# A nanobody against a Microbacteriaceae MmcQ/YjbR family DNA-binding protein

Target sequence: MDDGVVERFLEGLAGAGAGFPFGEGTRVWKVGGKVFALETERFGRPVVSVKALPENVVHVVAGVDGIAPGYHLNKKHWVTVDAGGIVEPGLVLELIEESHAIVVASLPRRLRLTLDGTATGSLNGDR

Starting nanobody, numbered sequentially along the chain: EVQLVESGGGVVQPGGSLRLSCAASGFTFAPYYMYWYRQAAGIERELIASIDLDMKERYVDSVKGRFTISRDNSENTMYLQMNSLRAEDTGLYYCAALNLGDDDDDLEDYWGQGTLVTVSS

Predicted starting complex, target first:
């Protein structure tokens, strides 16, 4: 339910920037020119679509209420996640962070090196 | 190779109308979003309208009621009907699309070159 928490988390990821905003209820988040999180609305509820490894897509769609295969996206690589309270907030943030990591790993080496000064290793702390 | 080609720009008197078109080619999939931006002299480019695959339209307040965005998914073409034009609408109008790349994993923006609209008082 906290719309500011998800956005502040997104802003804190290395190299992350909102793409050109679409206005209320829609936001496109990029790193290195590629989308890692797409905030939208479905049936009046906030959702976020993110990349995931194919095996993880299968597991979370089957096992977690509020997670579906990516809406209008490659369903092998994307999931759409309820961000309005059905899915635990910690899991929503973990899925976003995993998507960011997947996209960063796909970037050319030059861009990845640019990100090293701002990124990574945040999961090892008490956060 | 993806291309977006705008057409329909021109010179029009205040109160007049123009219809802009944006033809998208080279995409394997229909674009997730299509949108129009405009850029007036000395001002940053601004998003003015968007339309998604479910045909949901969005507009900034300054064009609501005067401009109508639409798209034809069978032809991968987007339109902007611009009515009641004013001098403040003068600028370069850019078509853009958010779509999957050739390997259908990456979601990225694609841009046209712009078409000029001049509303001459």
């Amino acid at each position: 339910m906290d719309d500011g928490v998800v956005e502040r988390f997104l802003e804190g990821l290395a190299g992350a920037g909102a793409g050109f905003p679409f206005g209320e209820g829609t936001r496109v988040w990029k790193v290195g020119g590629k989308v890692f999180a797409l905030e939208t609305e479905r049936f009046g509820r906030p959702v976020v679509s993110v990349k995931a490894l194919p095996e993880n897509v299968v597991h979370v769609v089957a096992g977690v209420d509020g997670i579906a295969p990516g809406y209008h996206l490659n369903k092998k690589h994307w999931v759409t996640v309820d961000a309005g309270g059905i899915v635990e907030p910690g899991l929503v943030l973990e899925l976003i962070e995993e998507s960011h990591a997947i996209v960063v790993a796909s970037l050319p080496r030059r861009l990845r090196l640019t990100l090293d000064g701002t990124a990574t290793g945040s999961l090892n702390g008490d956060r | 190779e993806v291309q977006l080609v705008e057409s329909g720009g021109g010179v029009v008197q205040p109160g007049g109308s123009l219809r802009l078109s944006c033809a998208a080619s080279g995409f394997t999939f229909a674009p997730y979003y299509m949108y129009w931006y405009r850029q007036a002299a000395g001002i940053e480019r601004e998003l003015i309208a968007s339309i998604d695959l479910d045909m949901k339209e969005r507009y900034v307040d300054s064009v609501k009621g005067r401009f109508t965005i639409s798209r034809d998914n069978s032809e991968n073409t987007m339109y902007l009907q611009m009515n009641s034009l004013r001098a403040e609408d003068t600028g370069l109008y850019y078509c853009a699309a958010l779509n999957l790349g050739d390997d259908d994993d990456d979601l990225e923006d694609y841009w046209g070159q712009g078409t000029l609209v001049t509303v001459s008082s």

All structures and binding effects described here are computed predictions, not experimental measurements.

## Trial 1: D52S and K56D

The binder's CDR2 mutations D52S and K56D are predicted to diminish binding greatly relative to the starting design, which remains the reference (the best design so far). Neither original residue holds a steady target contact, and the variant cannot be placed reliably, so contacts do not explain the loss.

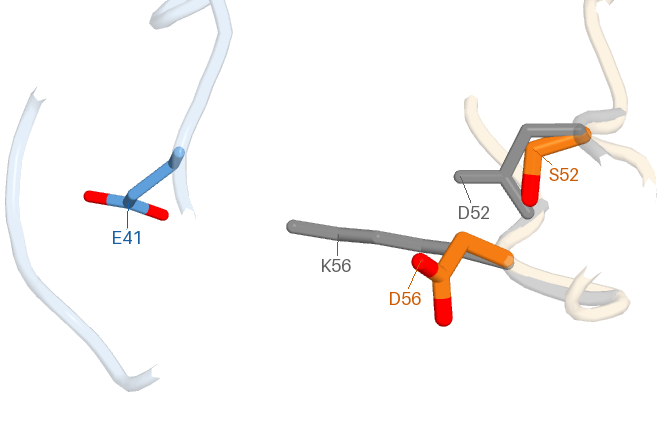
D52S and K56D are overlaid on the reference pose near target E41, with old side chains gray, new ones orange and the target blue. The close-ups each come from a single predicted structure, whose polar contacts are dashed; only those that persist from model to model count as bonds in the text.

## Trial 2: D54L and E108R

With D54L in CDR2 and E108R in CDR3, the binder is far inferior by the score. In the reference, D54 hydrogen-bonds to and rests against target Y71, while E108 only grazes target G33. No dependable complex emerges. A leucine side chain cannot supply that hydrogen bond, though the charge reversal at 108 may also contribute.

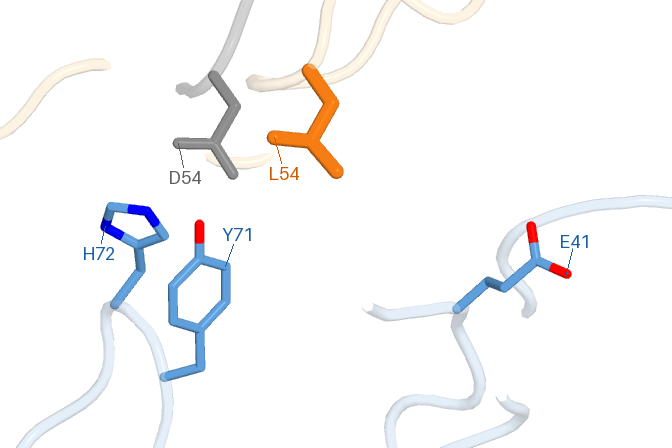
D54L is shown with target E41, Y71 and H72.

## Trial 3: Y32L, L53H and D54F

Combining Y32L in CDR1 with L53H and D54F in CDR2 is predicted to diminish binding sharply. Binder Y32 lies against target L38, H72 and L73 and hydrogen-bonds to the Y71 backbone; binder L53 and D54 engage H72 and Y71, respectively. The variant's placement is uncertain, perhaps because three contacts with one target loop change at once.

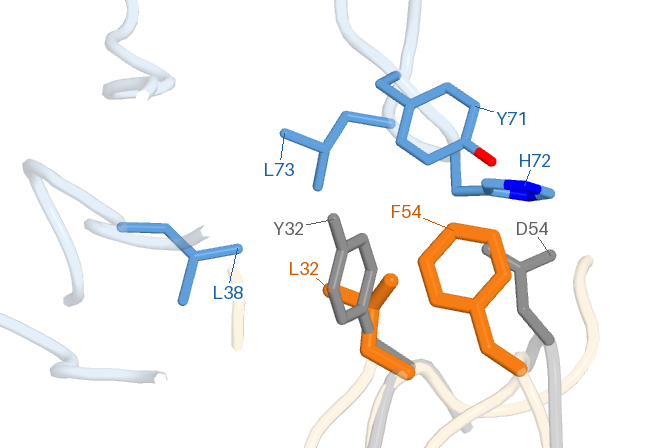
Y32L and D54F appear beside target L38, Y71, H72 and L73.

## Trial 4: D109K

The single CDR3 mutation D109K is far inferior by the score. The original aspartate forms a salt bridge with target K30. Although the variant has no trustworthy pose, a lysine here probably turns that attraction into repulsion.

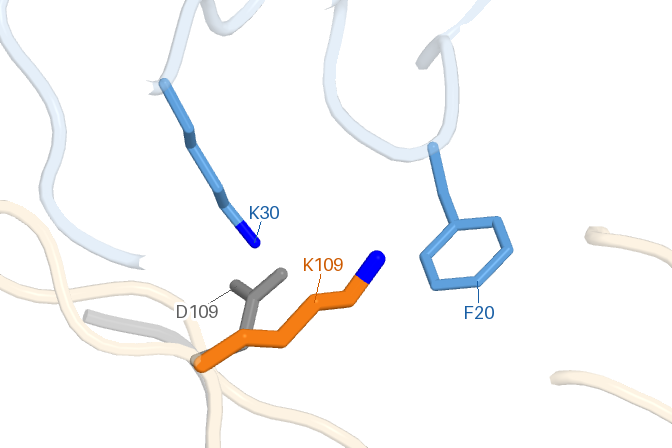
D109K is overlaid on the reference pose beside target F20 and K30.

## Trial 5: Y32I, L100E and D106N

Y32I in CDR1, with L100E and D106N in CDR3, is predicted to boost binding, and this variant becomes the reference. Of the tyrosine's contacts, I32 keeps target L73. Whereas L100 has no steady partner, E100 meets target N74 and hydrogen-bonds to W78. N106 stays against target K34 but trades salt bridges with K34 and K51 for hydrogen bonds to K51 and S106.

Elsewhere, binder E108 gains a salt bridge with K34, possibly compensating, and the backbone hydrogen bonds of binder D104 and D105 rearrange. No single mutation can be credited.

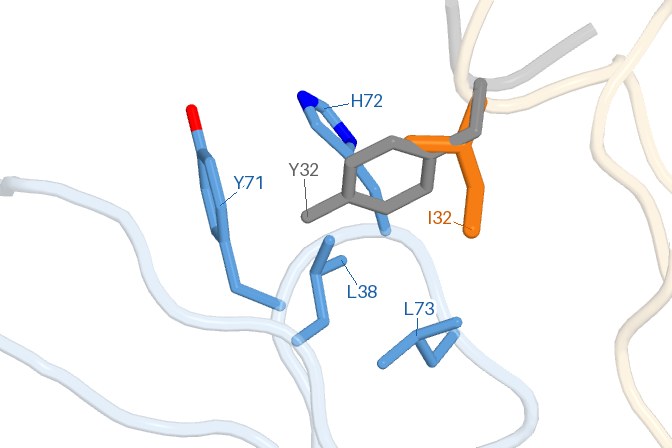
Y32I is shown among target L38, Y71, H72 and L73.

## Trial 6: L53V, D54N and N106K

The variant carrying L53V, D54N and N106K is far inferior by the score and has no reliable pose. In the reference, L53 touches target H72, D54 hydrogen-bonds to target Y71 and H72, and N106 sits by target K34 and K51. Another lysine beside those two could be repelled, but the CDR2 changes may matter as well.

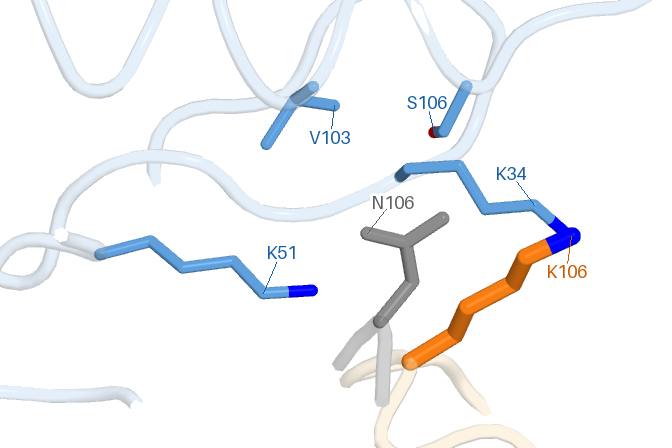
N106K appears with target K34, K51, V103 and S106.

## Trial 7: Y59S, L98F and L107N

Y59S in CDR2, plus L98F and L107N in CDR3, is predicted to diminish binding greatly. Binder Y59 and L98 make only glancing contacts. Binder L107, however, pairs its backbone with target V35 and nestles against V35, L73 and W78. The new contacts are uncertain, but a polar amide plausibly suits this hydrophobic patch poorly.

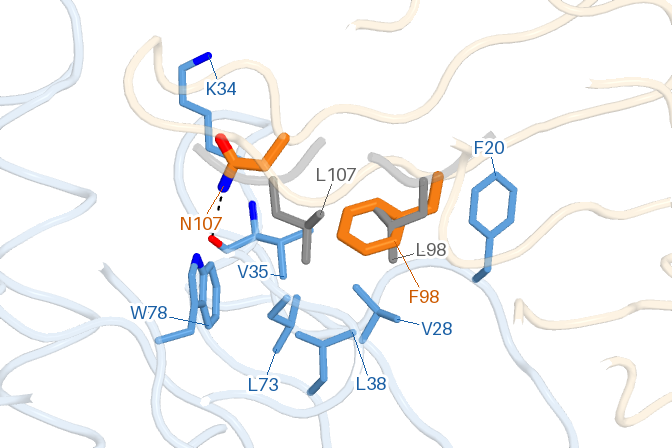
L107N and L98F are drawn with target residues including V28, V35, L73 and W78.

## Trial 8: Y33N and D109E

Y33N in CDR1 and D109E in CDR3 leave the design far inferior by the score, without a convincing pose. Reference Y33 covers target T26 and L38, and D109 pairs with target K30. Asparagine offers less packing surface, while glutamate keeps the charge but extends its reach; either could be responsible.

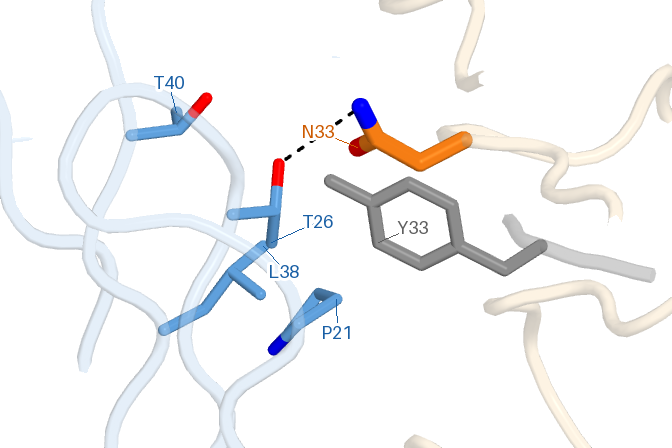
Y33N is shown near target P21, T26, L38 and T40.

## Trial 9: I32G, L53T and N106D

Together, I32G, L53T and N106D are predicted to diminish binding. G32 loses the packing against target L73 and merely brushes H72, while T53 replaces packing against H72 with a hydrogen bond. D106 restores the salt bridges with target K34 and K51. Binder E100 gains a hydrogen bond, but D54, D104 and D105 each lose one. The recovered charge pairs apparently do not offset the losses.

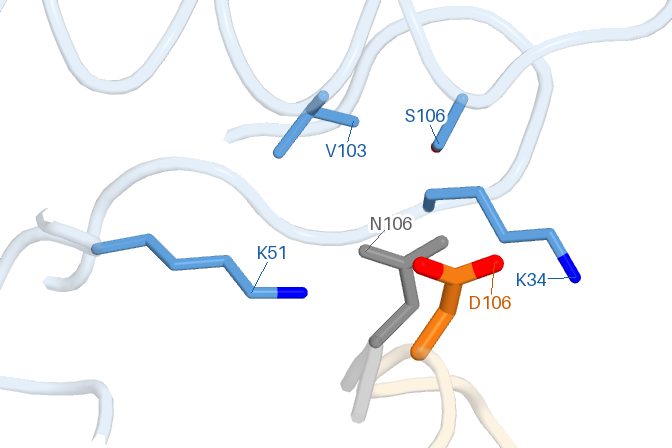
N106D is drawn beside target K34, K51, V103 and S106.

## Trial 10: D105H

D105H, alone in CDR3, is superior by the score and joins the reference. Both residues lie against target H77. Histidine gives up the aspartate's hydrogen bond to H77, and its backbone bonds to target W78 instead of K51. Binder E100 also gains a hydrogen bond to target N74. The ring may let the loop settle more favorably.

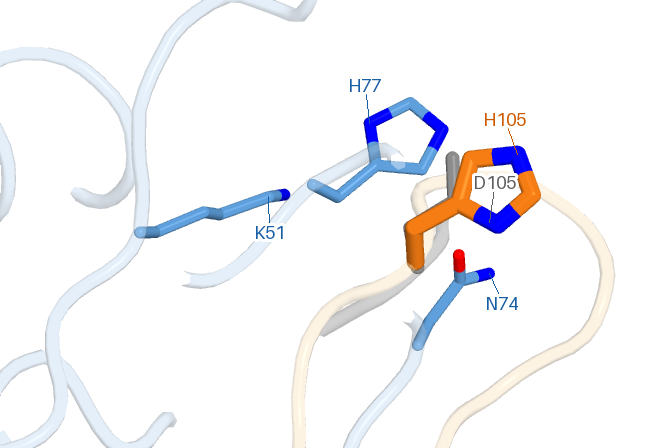
D105H appears with target K51, N74 and H77.

## Trial 11: I32Y, H105L and N106Y

The set I32Y, H105L and N106Y is predicted to diminish binding severely, and its placement is unresolved. Reference I32 contacts target H72 and L73, H105 contacts target H77 and W78, and N106 hydrogen-bonds to target K51 and S106. Since the starting design accommodates Y32, the lost histidine ring or added bulk at 106 seems the likelier cause.

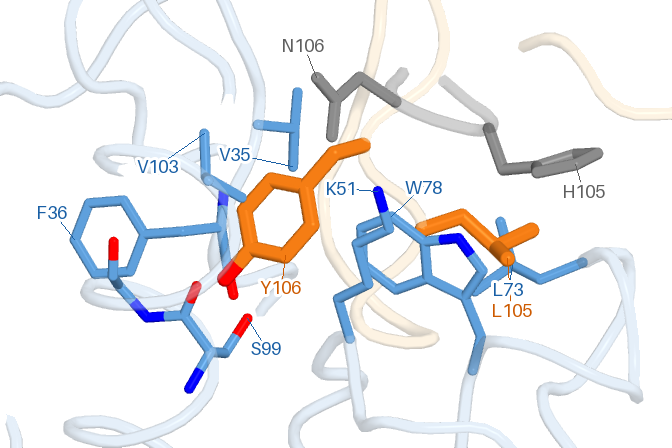
N106Y and H105L are overlaid on the reference pose near target residues including V35, K51, W78 and V103.

## Trial 12: I32T, N106Y and L107E

By the score, the combination of I32T, N106Y and L107E is far inferior. No credible pose is found. Binder I32 and L107 normally share target L73, and both become more polar. Burying a charge at 107 would probably be costly, and tyrosine may again disrupt the hydrogen bonds of N106.

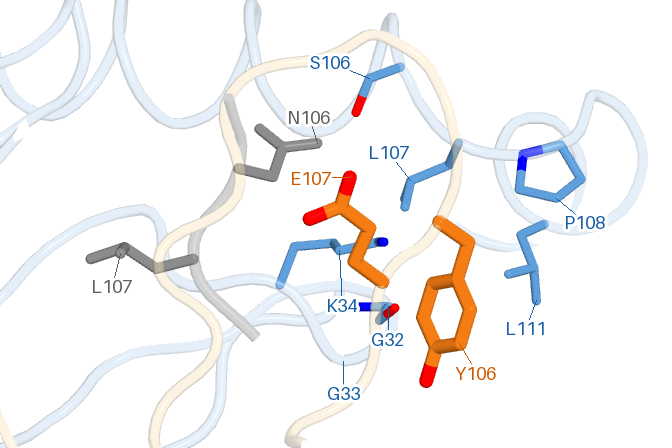
N106Y and L107E are overlaid on the reference pose near target residues including G33, K34 and S106.

## Trial 13: Y35F and E100Y

Y35F in CDR1 with E100Y in CDR3 is inferior by the score. The ring at 35 shifts from target F22 to F20. Y100 hydrogen-bonds to the backbone of target N74 but lacks the glutamate's packing there. Despite some new contacts elsewhere, binder Y33 also loses F22, and N106 loses target S106. Reduced coverage of F22 is one possible explanation.

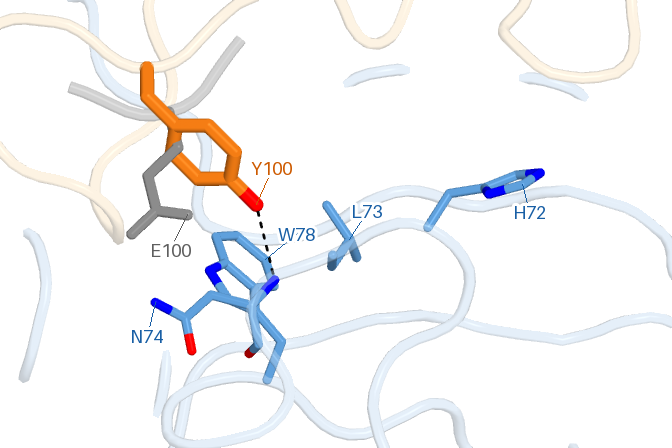
E100Y is shown with target H72, L73, N74 and W78.

## Trial 14: D109E

On its own, D109E is predicted to diminish binding greatly. Glutamate retains the salt bridge with target K30, adds packing against K30 and F20, and hydrogen-bonds to the F20 backbone. These contacts do not account for the decline. Taken with D109K, the result suggests that both charge and side-chain length matter here.

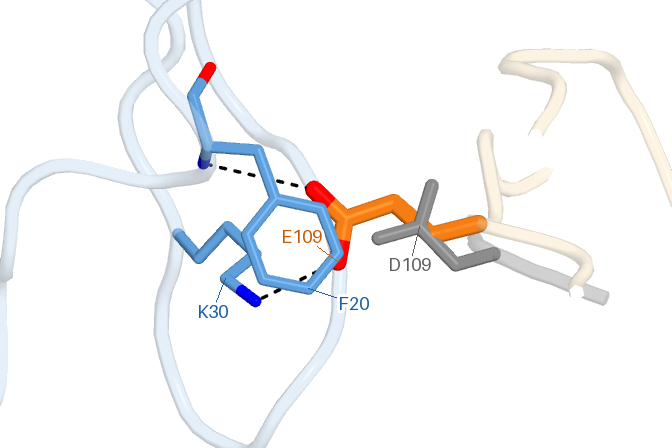
D109E appears beside target F20 and K30.

## Trial 15: I32R, L53I and E108G

Introducing I32R, L53I and E108G gives a variant that is far inferior by the score and cannot be positioned reliably. Reference I32 and L53 both lean on target H72, and E108 forms a salt bridge with target K34. Glycine removes that charge and may loosen CDR3, while arginine may fit poorly at a nonpolar contact.

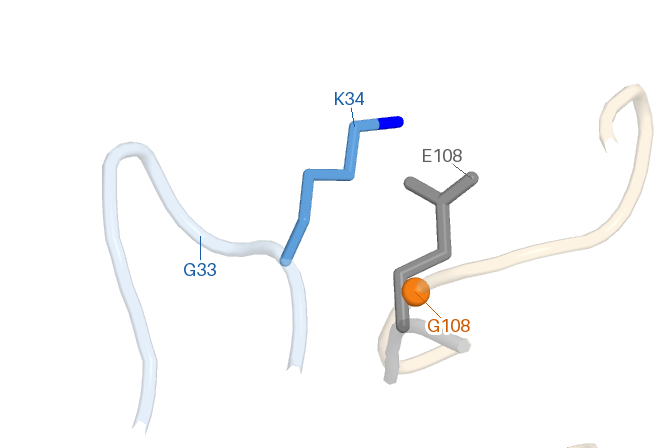
E108G is overlaid on the reference pose beside target G33 and K34.

## Trial 16: K56D and D104T

K56D in CDR2 and D104T in CDR3 are predicted to boost binding, and both are kept. Position 56 has no steady contact before or after. T104 loses the aspartate's salt bridge with target K34 but preserves the backbone hydrogen bond to K51. Binder F29 now meets target N74, and H105 hydrogen-bonds to target H77, so the benefit may be indirect. Tolerance of K56D here points toward D52S as the problem in trial 1, although the backgrounds differ.

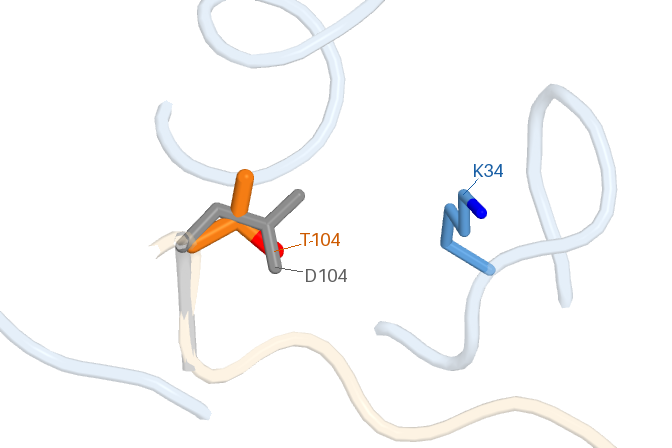
D104T is shown with target K34.

## The final design and what the target favors

The best design comes from trial 16 and carries Y32I, K56D, L100E, D104T, D105H and D106N. It is far superior to the start by the score, and its interface is predicted with confidence.

Final sequence: EVQLVESGGGVVQPGGSLRLSCAASGFTFAPIYMYWYRQAAGIERELIASIDLDMDERYVDSVKGRFTISRDNSENTMYLQMNSLRAEDTGLYYCAALNEGDDTHNLEDYWGQGTLVTVSS

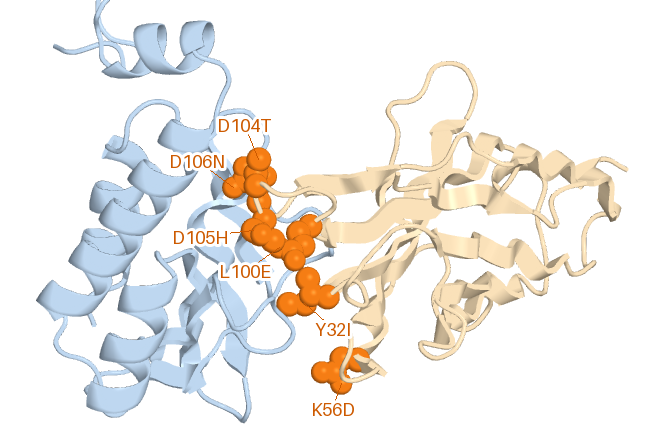
The final complex shows the target in pale blue and the binder in pale orange, with mutated side chains as orange spheres.

The predictions favor a hydrophobic anchor at binder L107, against target V35, L73 and W78, followed by acidic E108 and D109 facing target K34 and K30. Earlier in CDR3, they favor histidine at 105 beside target H77, the only gain isolated to one mutation. It is accompanied by polar E100, T104 and N106, whose side chains or backbone hydrogen-bond to target N74, K51 and S106.

In the favored model, nonpolar binder I32 and L53 cover the target H72–L73 segment, and binder Y33, Y35, L47 and L98 gather around target F22. Binder D52 and D54 pair with target R42, and D54 also hydrogen-bonds to Y71 and H72.

The predictions argue most directly against lengthening D109 or reversing its charge. Less certainly, because the mutations come in groups, they disfavor polar residues at 107, lysine or tyrosine at 106, and replacing D54 or E108.